Researcher: The target is a DUF4351 domain-containing protein from Oceanospirillales, and the starting design is an 88-residue minibinder.

Target: MLAENLQNWAQKERNEGRLEGRNEGRNEGQSLALQKLIQLKFGELPEWAQQQIAQADSEQIDHWISTLLEADTLDTLFRKN

Starting design: MSEEEEERARKRKEIEELVEMAINVYKEAGAPSEMLEELEEVFEKDLPGAQKRAREILERYLEENAGDESIANKIVKVSLEILEQIAS

Co-folded model of the target and the binder:
């Protein structure tokens, strides 16, 4: 099971990277990382938060990542500059 | 399924998500292929060793690049801190 997951994941990354990387731009990997970090820390990722992240530029995503550990709630994270 | 098996599965999933995120972020940042290969090898280890090895690799890389404030390094640093919080 684990070996199969690694092989599938590596092959999936290669294919999707060629097709999606150019369309998604430089922020897509950072946006996905922020979304996963939020979900891991708070246990949820509401659609309003997903939309905020989807509209943000790289400076905003950098700010949210830099302040994530200090935020007590999702509301605090998205309001604190 | 026992509570121990459920916890082990959850930790495995968290380890996989953390390593997948680190690989994606560092690959886009242009990290050396050697580092990416080390991270991918974590998936080949048994569950008890994978978490420890992933942490060792990521911490070593962060120490070697301590003055680099790239968003990739920030993401990995936050990931390690969150994993520590979840594990405790």
């Amino acid at each position: 099971m684990l070996a199969e997951n690694l092989q599938n994941w590596a092959q999936k990354e290669r294919n999707e990277g060629r097709l999606e990387g150019r369309n998604e731009g430089r922020n897509e990997g950072q946006s996905l990382a922020l979304q996963k970090l939020i979900q891991l820390k708070f246990g949820e990722l509401p659609e309003w938060a997903q939309q905020q992240i989807a509209q943000a530029d790289s400076e905003q995503i950098d700010h949210w990542i830099s302040t994530l550990l200090e935020a007590d709630t999702l509301d605090t994270l998205f309001r604190k500059n | 399924m026992s509570e121990e098996e459920e916890e082990r599965a959850r930790k495995r999933k968290e380890i996989e998500e953390l390593v997948e995120m680190a690989i994606n972020v560092y690959k886009e940042a242009g990290a050396p292929s050697e580092m990416l290969e080390e991270l991918e090898e974590v998936f080949e280890k048994d569950l008890p060793g994978a978490q420890k090895r992933a942490r060792e690799i990521l911490e070593r890389y962060l120490e070697e690049n301590a003055g680099d404030e790239s968003i990739a390094n920030k993401i990995v640093k936050v990931s390690l801190e969150i994993l520590e919080q979840i594990a405790s």

How does the binder sit?

Modeller: Every structure and binding effect here is computed, with nothing measured. The binder rests helices 1 and 4 against the target's helices. On helix 1, E14 lies against target L40, and M21 against target A33, K36 and L37. On helix 4, I71, I75, V78, E81 and I82 cover a largely hydrophobic patch that includes target L37, L40, I65 and L69. Binder K74 makes a salt bridge to target D62 and a hydrogen bond to target S66.

Researcher: What's the binding outcome of N24S/E28A/E44R/Q85W?

Modeller: A large predicted reduction. Binder E28 only grazes target G29 in the starting design, and the other three have no stable contact. Yet the variant has no reliable docked position, so the contacts don't explain the loss or single out a change.

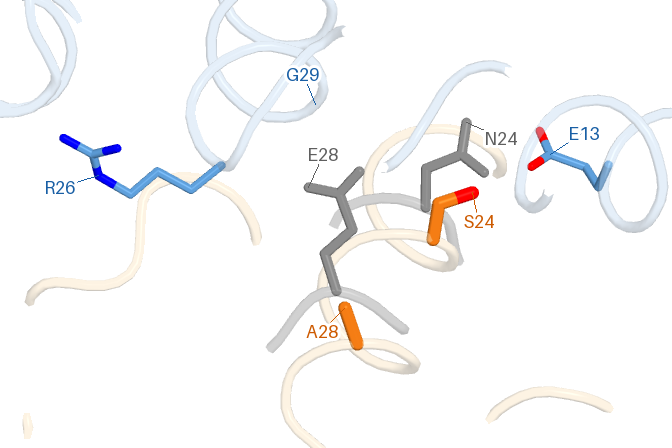
Binder E28A and N24S, overlaid on the earlier pose near target E13, R26 and G29, with old side chains gray, new ones orange and target residues blue. Dashes in these pictures mark polar contacts in a single prediction; a bond that most other predictions lack is treated as absent in the text.

Researcher: Does I82W hurt or help binding?

Modeller: Neither, by the prediction. On helix 4, isoleucine meets target L37 and L40, while tryptophan reaches target K41 and L69 instead. Target I65 loses binder I71 but gains binder K74 and V78. The large ring seems to trade one set of nonpolar contacts for another. The starting design remains the current lead.

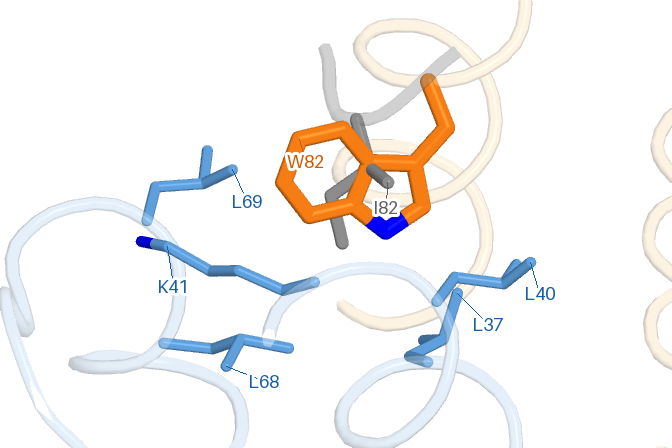
Binder I82W beside target L37, L40, K41, L68 and L69.

Researcher: Imagine the current lead with E28L/F43Y/E44N/S79D. How would its affinity compare?

Modeller: Predicted affinity is far lower, with no dependable pose. In the lead, binder E28 brushes target G29, binder S79 brushes target L37, and the two helix 2 residues make no lasting contact. Aspartate beside a leucine could be costly, but it is one of four changes.

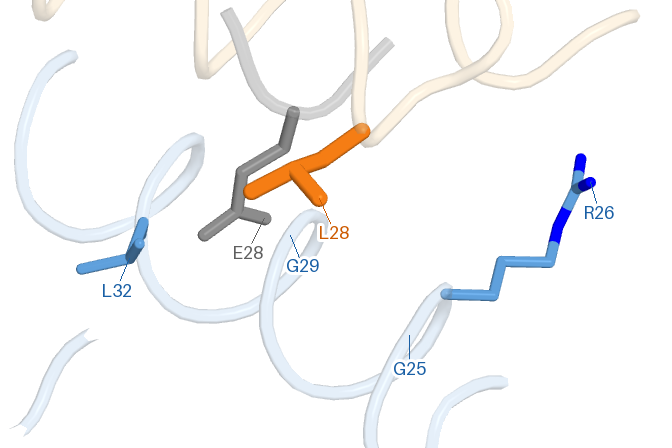
Binder E28L near target G25, R26, G29 and L32.

Researcher: I claim I82K binds better than the current lead. Do you agree?

Modeller: No, it is predicted to bind far worse. The isoleucine's contacts with target L37 and L40 give way to no trustworthy pose. Since tryptophan is tolerated, the likely problem is charge: lysine brings a positive group among leucines and close to target K41.

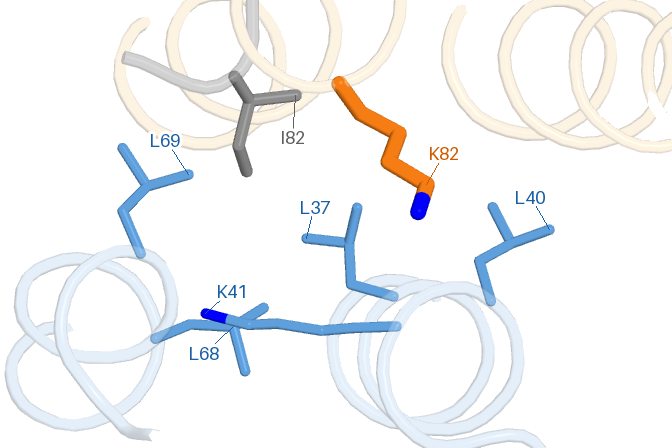
Binder I82K with target L37, L40, K41, L68 and L69.

Researcher: Should I prioritize E17N/F43Y/I71V/S79D?

Modeller: No, predicted binding falls sharply and the docking becomes uncertain. Valine shortens binder I71, which touches target Q30, D62 and I65, while binder E17 only skims target L40. F43Y and S79D recur from an earlier losing set, which makes them suspects without isolating either.

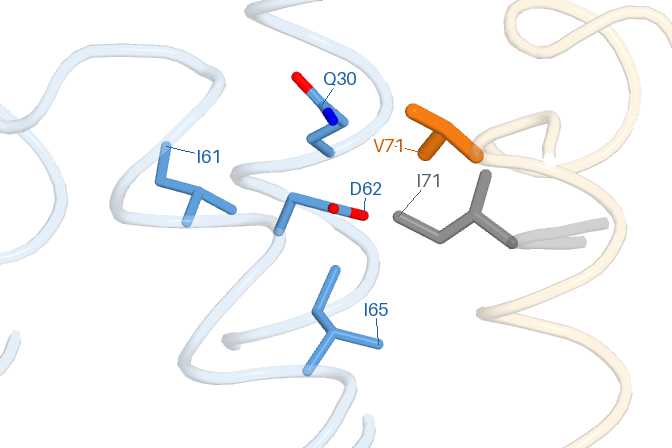
Binder I71V near target Q30, I61, D62 and I65.

Researcher: What does V19R/E44W/K74W/I75M do to binding?

Modeller: It brings a large predicted drop, again without a settled pose. Tryptophan cannot replace binder K74's salt bridge to target D62, and methionine lengthens the side chain that meets target A33 and I65. Either could matter, as could the changes at binder V19 and E44, which have no regular target contact.

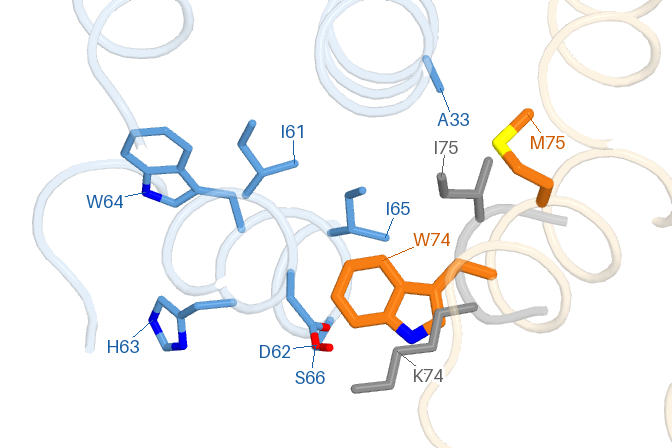
Binder K74W and I75M, overlaid on the earlier pose near target A33, D62, I65 and S66.

Researcher: Tell me whether M21T/P48E/I71F/E81Q hurts or helps.

Modeller: It is predicted to help, and becomes the current lead. Binder T21 keeps target A33 and L37 but lets go of K36. Binder F71 keeps target Q30 and I65, exchanging D62 for the nonpolar I61. Like the glutamate before it, binder Q81 rests on target L69, but it adds hydrogen bonds to that residue's backbone and to target K41. Position 48, on helix 3, stays out of contact.

The pose shifts too: binder I75 moves from target A33 to L37, and binder K74 and K77 gain target I65 and L69, respectively. No single change can take the credit.

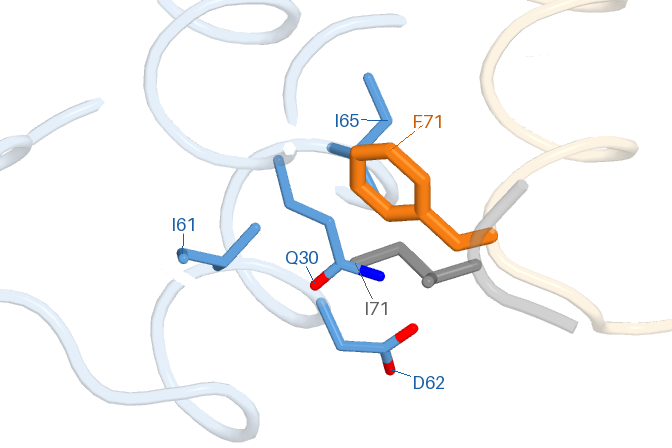
Binder I71F among target Q30, I61, D62 and I65.

Researcher: Suppose only Q81F separates a variant from the current lead. How does affinity compare?

Modeller: It is predicted to be lower, so glutamine stays. Phenylalanine still touches target L69 but cannot make either hydrogen bond. As the pose moves, binder K77 leaves target L69, and binder Q85 loses a hydrogen bond to the backbone of target K41. This spot appears to reward a polar group more than extra nonpolar surface.

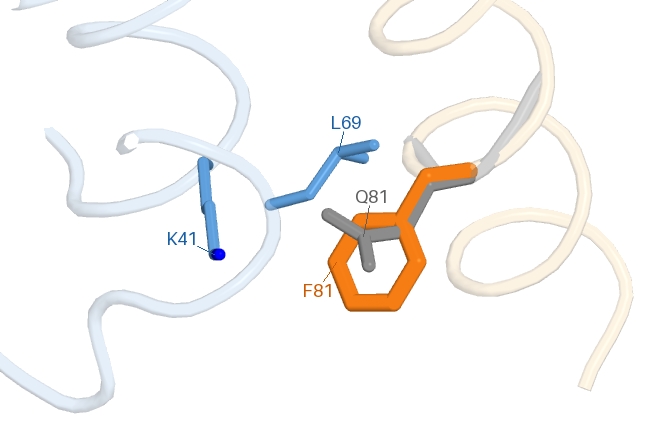
Binder Q81F near target K41 and L69, with the old binder overlaid on the new pose.

Researcher: Would you agree that F71I makes a better binder?

Modeller: No, predicted binding is about equal, and F71 stays. Isoleucine touches target Q30 and D62, where the ring touches Q30, I61 and I65. Binder I75 returns from target L37 to A33, binder K77 leaves target L69, and binder Q81 loses its bond to target K41. Since this reversal costs so little, the ring alone is unlikely to explain the previous gain.

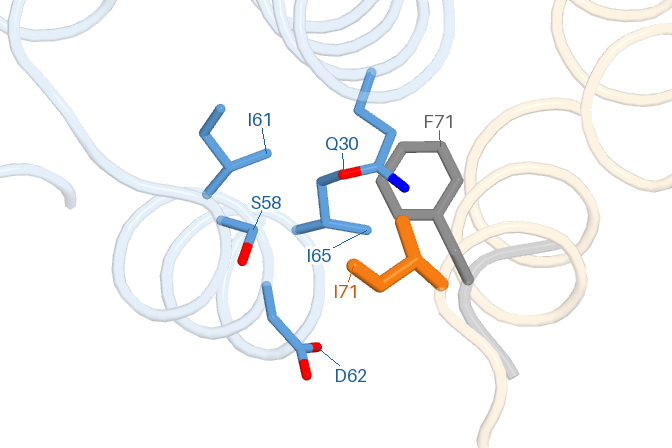
Binder F71I near target Q30, S58, I61, D62 and I65.

Researcher: Is I75V worth prioritizing?

Modeller: Yes, predicted binding rises, making this the current lead. Valine is one carbon smaller but keeps the contacts with target L37 and I65. Elsewhere, binder E17 forms a salt bridge with target K36, binder T21 also reaches K36, and binder Q85 hydrogen-bonds to the backbone of target L40. A smaller central side chain may let its neighbours settle closer.

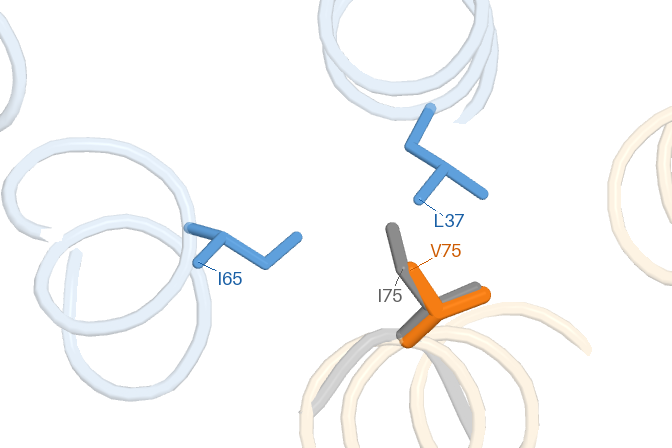
Binder I75V near target L37 and I65, with the old binder overlaid on the new pose.

Researcher: What's the outcome of F71G?

Modeller: A reduction in predicted binding. In the current lead, the ring contacts target Q30, A33, I61 and I65, whereas glycine scarcely reaches Q30 and D62. The pose shifts, separating binder K74 from target I65 and binder V75 from target L37. Losing the side chain probably leaves a gap, and glycine may also loosen helix 4.

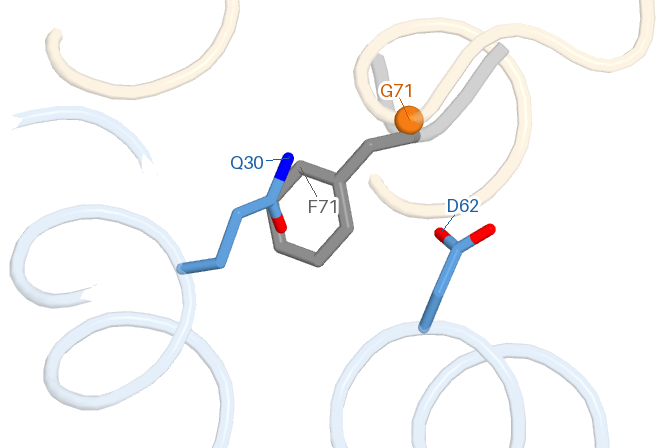
Binder F71G near target Q30 and D62, with the old binder overlaid on the new pose.

Researcher: Is N73V a help or a hindrance?

Modeller: It hurts predicted binding badly, though neither side chain at this helix 4 position holds a target contact. The binder moves, with its V25 and E28 gaining target A33 and G29. Its E14 leaves target L40, its T21 leaves target A33, and its E17 loses the salt bridge to target K36. Valine's weak preference for helices might contribute, but the contacts don't show why the pose changes.

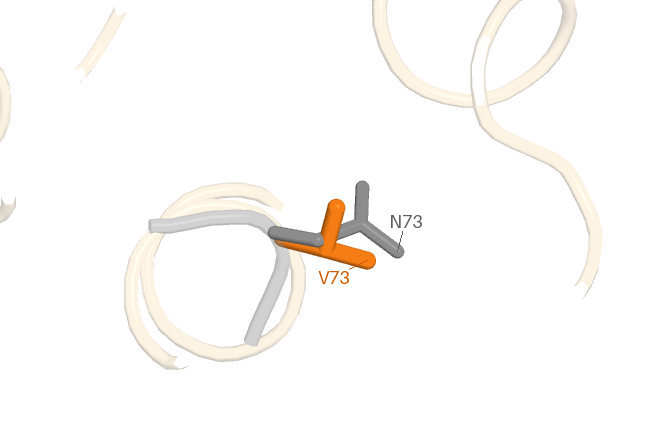
Binder N73V, with no target residue close enough to draw.

Researcher: Picture the current lead with just F71S. Where does its affinity stand?

Modeller: Lower, in the prediction. Serine hydrogen-bonds to target Q30 and D62 but gives up the ring's packing against A33, I61 and I65. In the altered pose, binder E17 loses its salt bridge and binder T21 leaves target K36 and L37. Taken with glycine and isoleucine, this suggests that position 71 needs hydrophobic bulk.

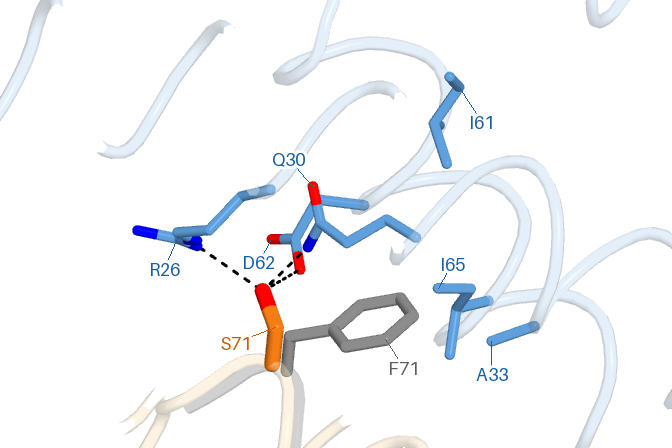
Binder F71S near target Q30, A33, I61, D62 and I65.

Researcher: My claim is that M35V beats the current lead. Agree or disagree?

Modeller: Agree, it is predicted to bind better and becomes the current lead. Neither methionine nor valine at this helix 2 position has a persistent target contact. Binder T21 even loses its packing on target K36, as does binder Q85 on target K41. The contacts don't account for the gain, which might arise within the binder's own fold.

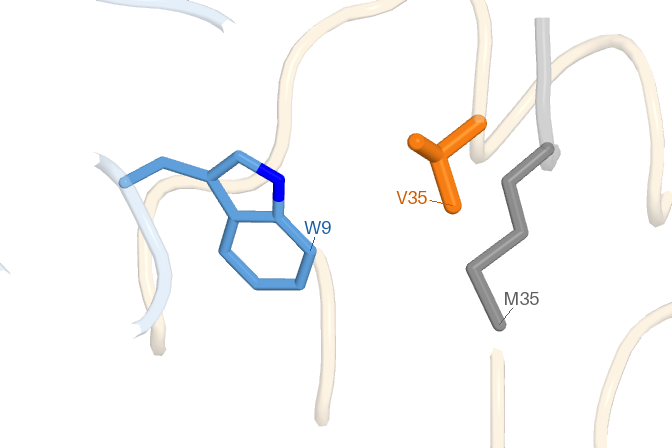
Binder M35V near target W9.

Researcher: Should I15L go high on my list?

Modeller: There is no particular reason, as predicted binding hardly changes. Both side chains at this helix 1 position stay off the target, and the lead keeps isoleucine. The salt bridge between binder E17 and target K36 disappears, suggesting it is dispensable.

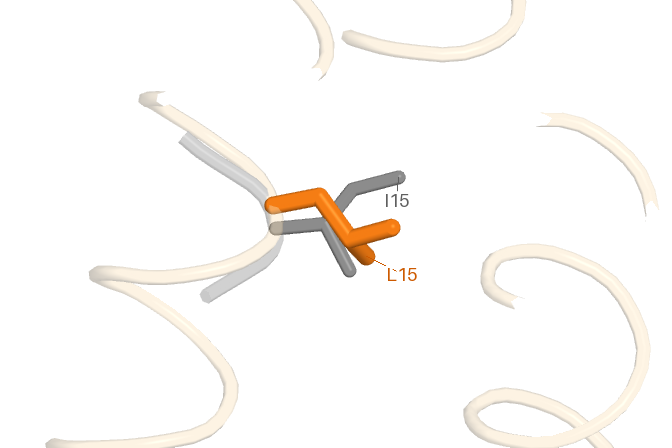
Binder I15L, with no target residue near enough to show.

Researcher: How does binding respond to L18F/G30Y/Q81M/I82L?

Modeller: With a large predicted reduction. Binder F18 adds target L37 to the leucine's contact with L40. In the loop, binder G30 grazes target W9, but tyrosine finds no stable partner. Binder M81 keeps target L69 without the hydrogen bonds, and binder L82 keeps target K41 but loses L37 and L40.

The pose also shifts, parting binder E17, T21 and V75 from target K36, A33 and I65, respectively. The lost hydrogen bonds echo Q81F, though the blame can't be divided among these changes.

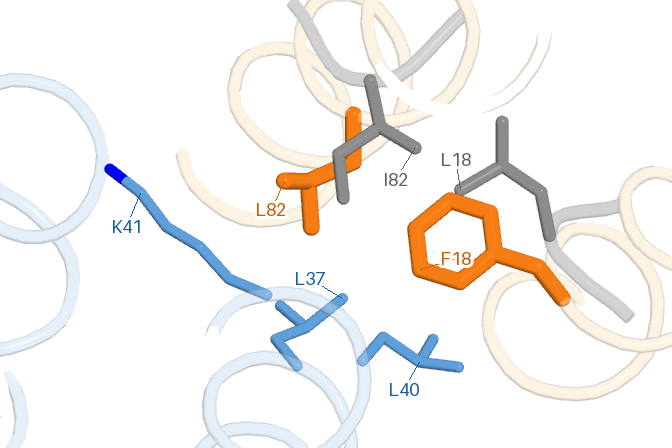
Binder I82L and L18F near target L37, L40 and K41, with the old binder overlaid on the new pose.

Researcher: Which design is best overall?

Modeller: The one carrying M21T/M35V/P48E/I71F/I75V/E81Q. It is predicted to bind far better than the start, with a confidently modelled interface.

Final design: MSEEEEERARKRKEIEELVETAINVYKEAGAPSEVLEELEEVFEKDLEGAQKRAREILERYLEENAGDESFANKVVKVSLQILEQIAS

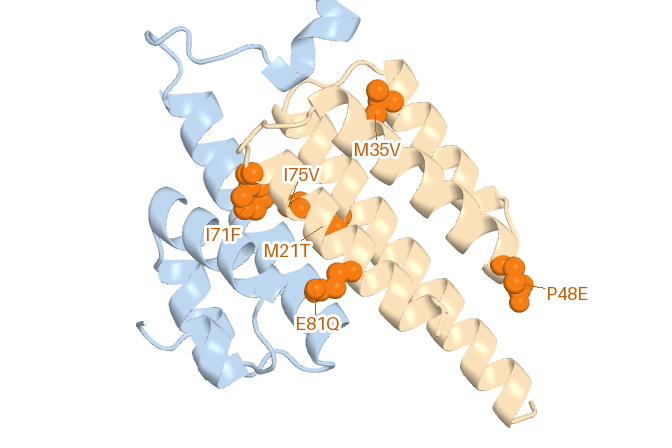
The final complex, with the target pale blue, the binder pale orange and side chains that differ from the start as orange spheres.

Researcher: What does this target want from a binder?

Modeller: The predictions favor a hydrophobic stripe on helix 4, where binder positions 71, 75, 78 and 82 cover target L37, L40, I61, I65, L68 and L69. Position 71 does best with bulk, either phenylalanine or isoleucine, and 75 prefers valine to isoleucine. Position 82 accepts isoleucine or tryptophan.

Polar contacts border that stripe. Glutamine is favored at binder 81, bonding to target K41 and the L69 backbone. Binder K74 pairs with target D62 and S66, and binder Q85 with the backbone of target L40 and K41, though neither is changed alone. Binder E14, L18 and T21 add packing from helix 1, while loop residues A31 and P32 rest on target W9.

In the binder, the predictions argue against lysine at 82, glycine or serine at 71, and phenylalanine at 81. Positions without target contacts also matter, as valine is favored at 35 but strongly disfavored at 73.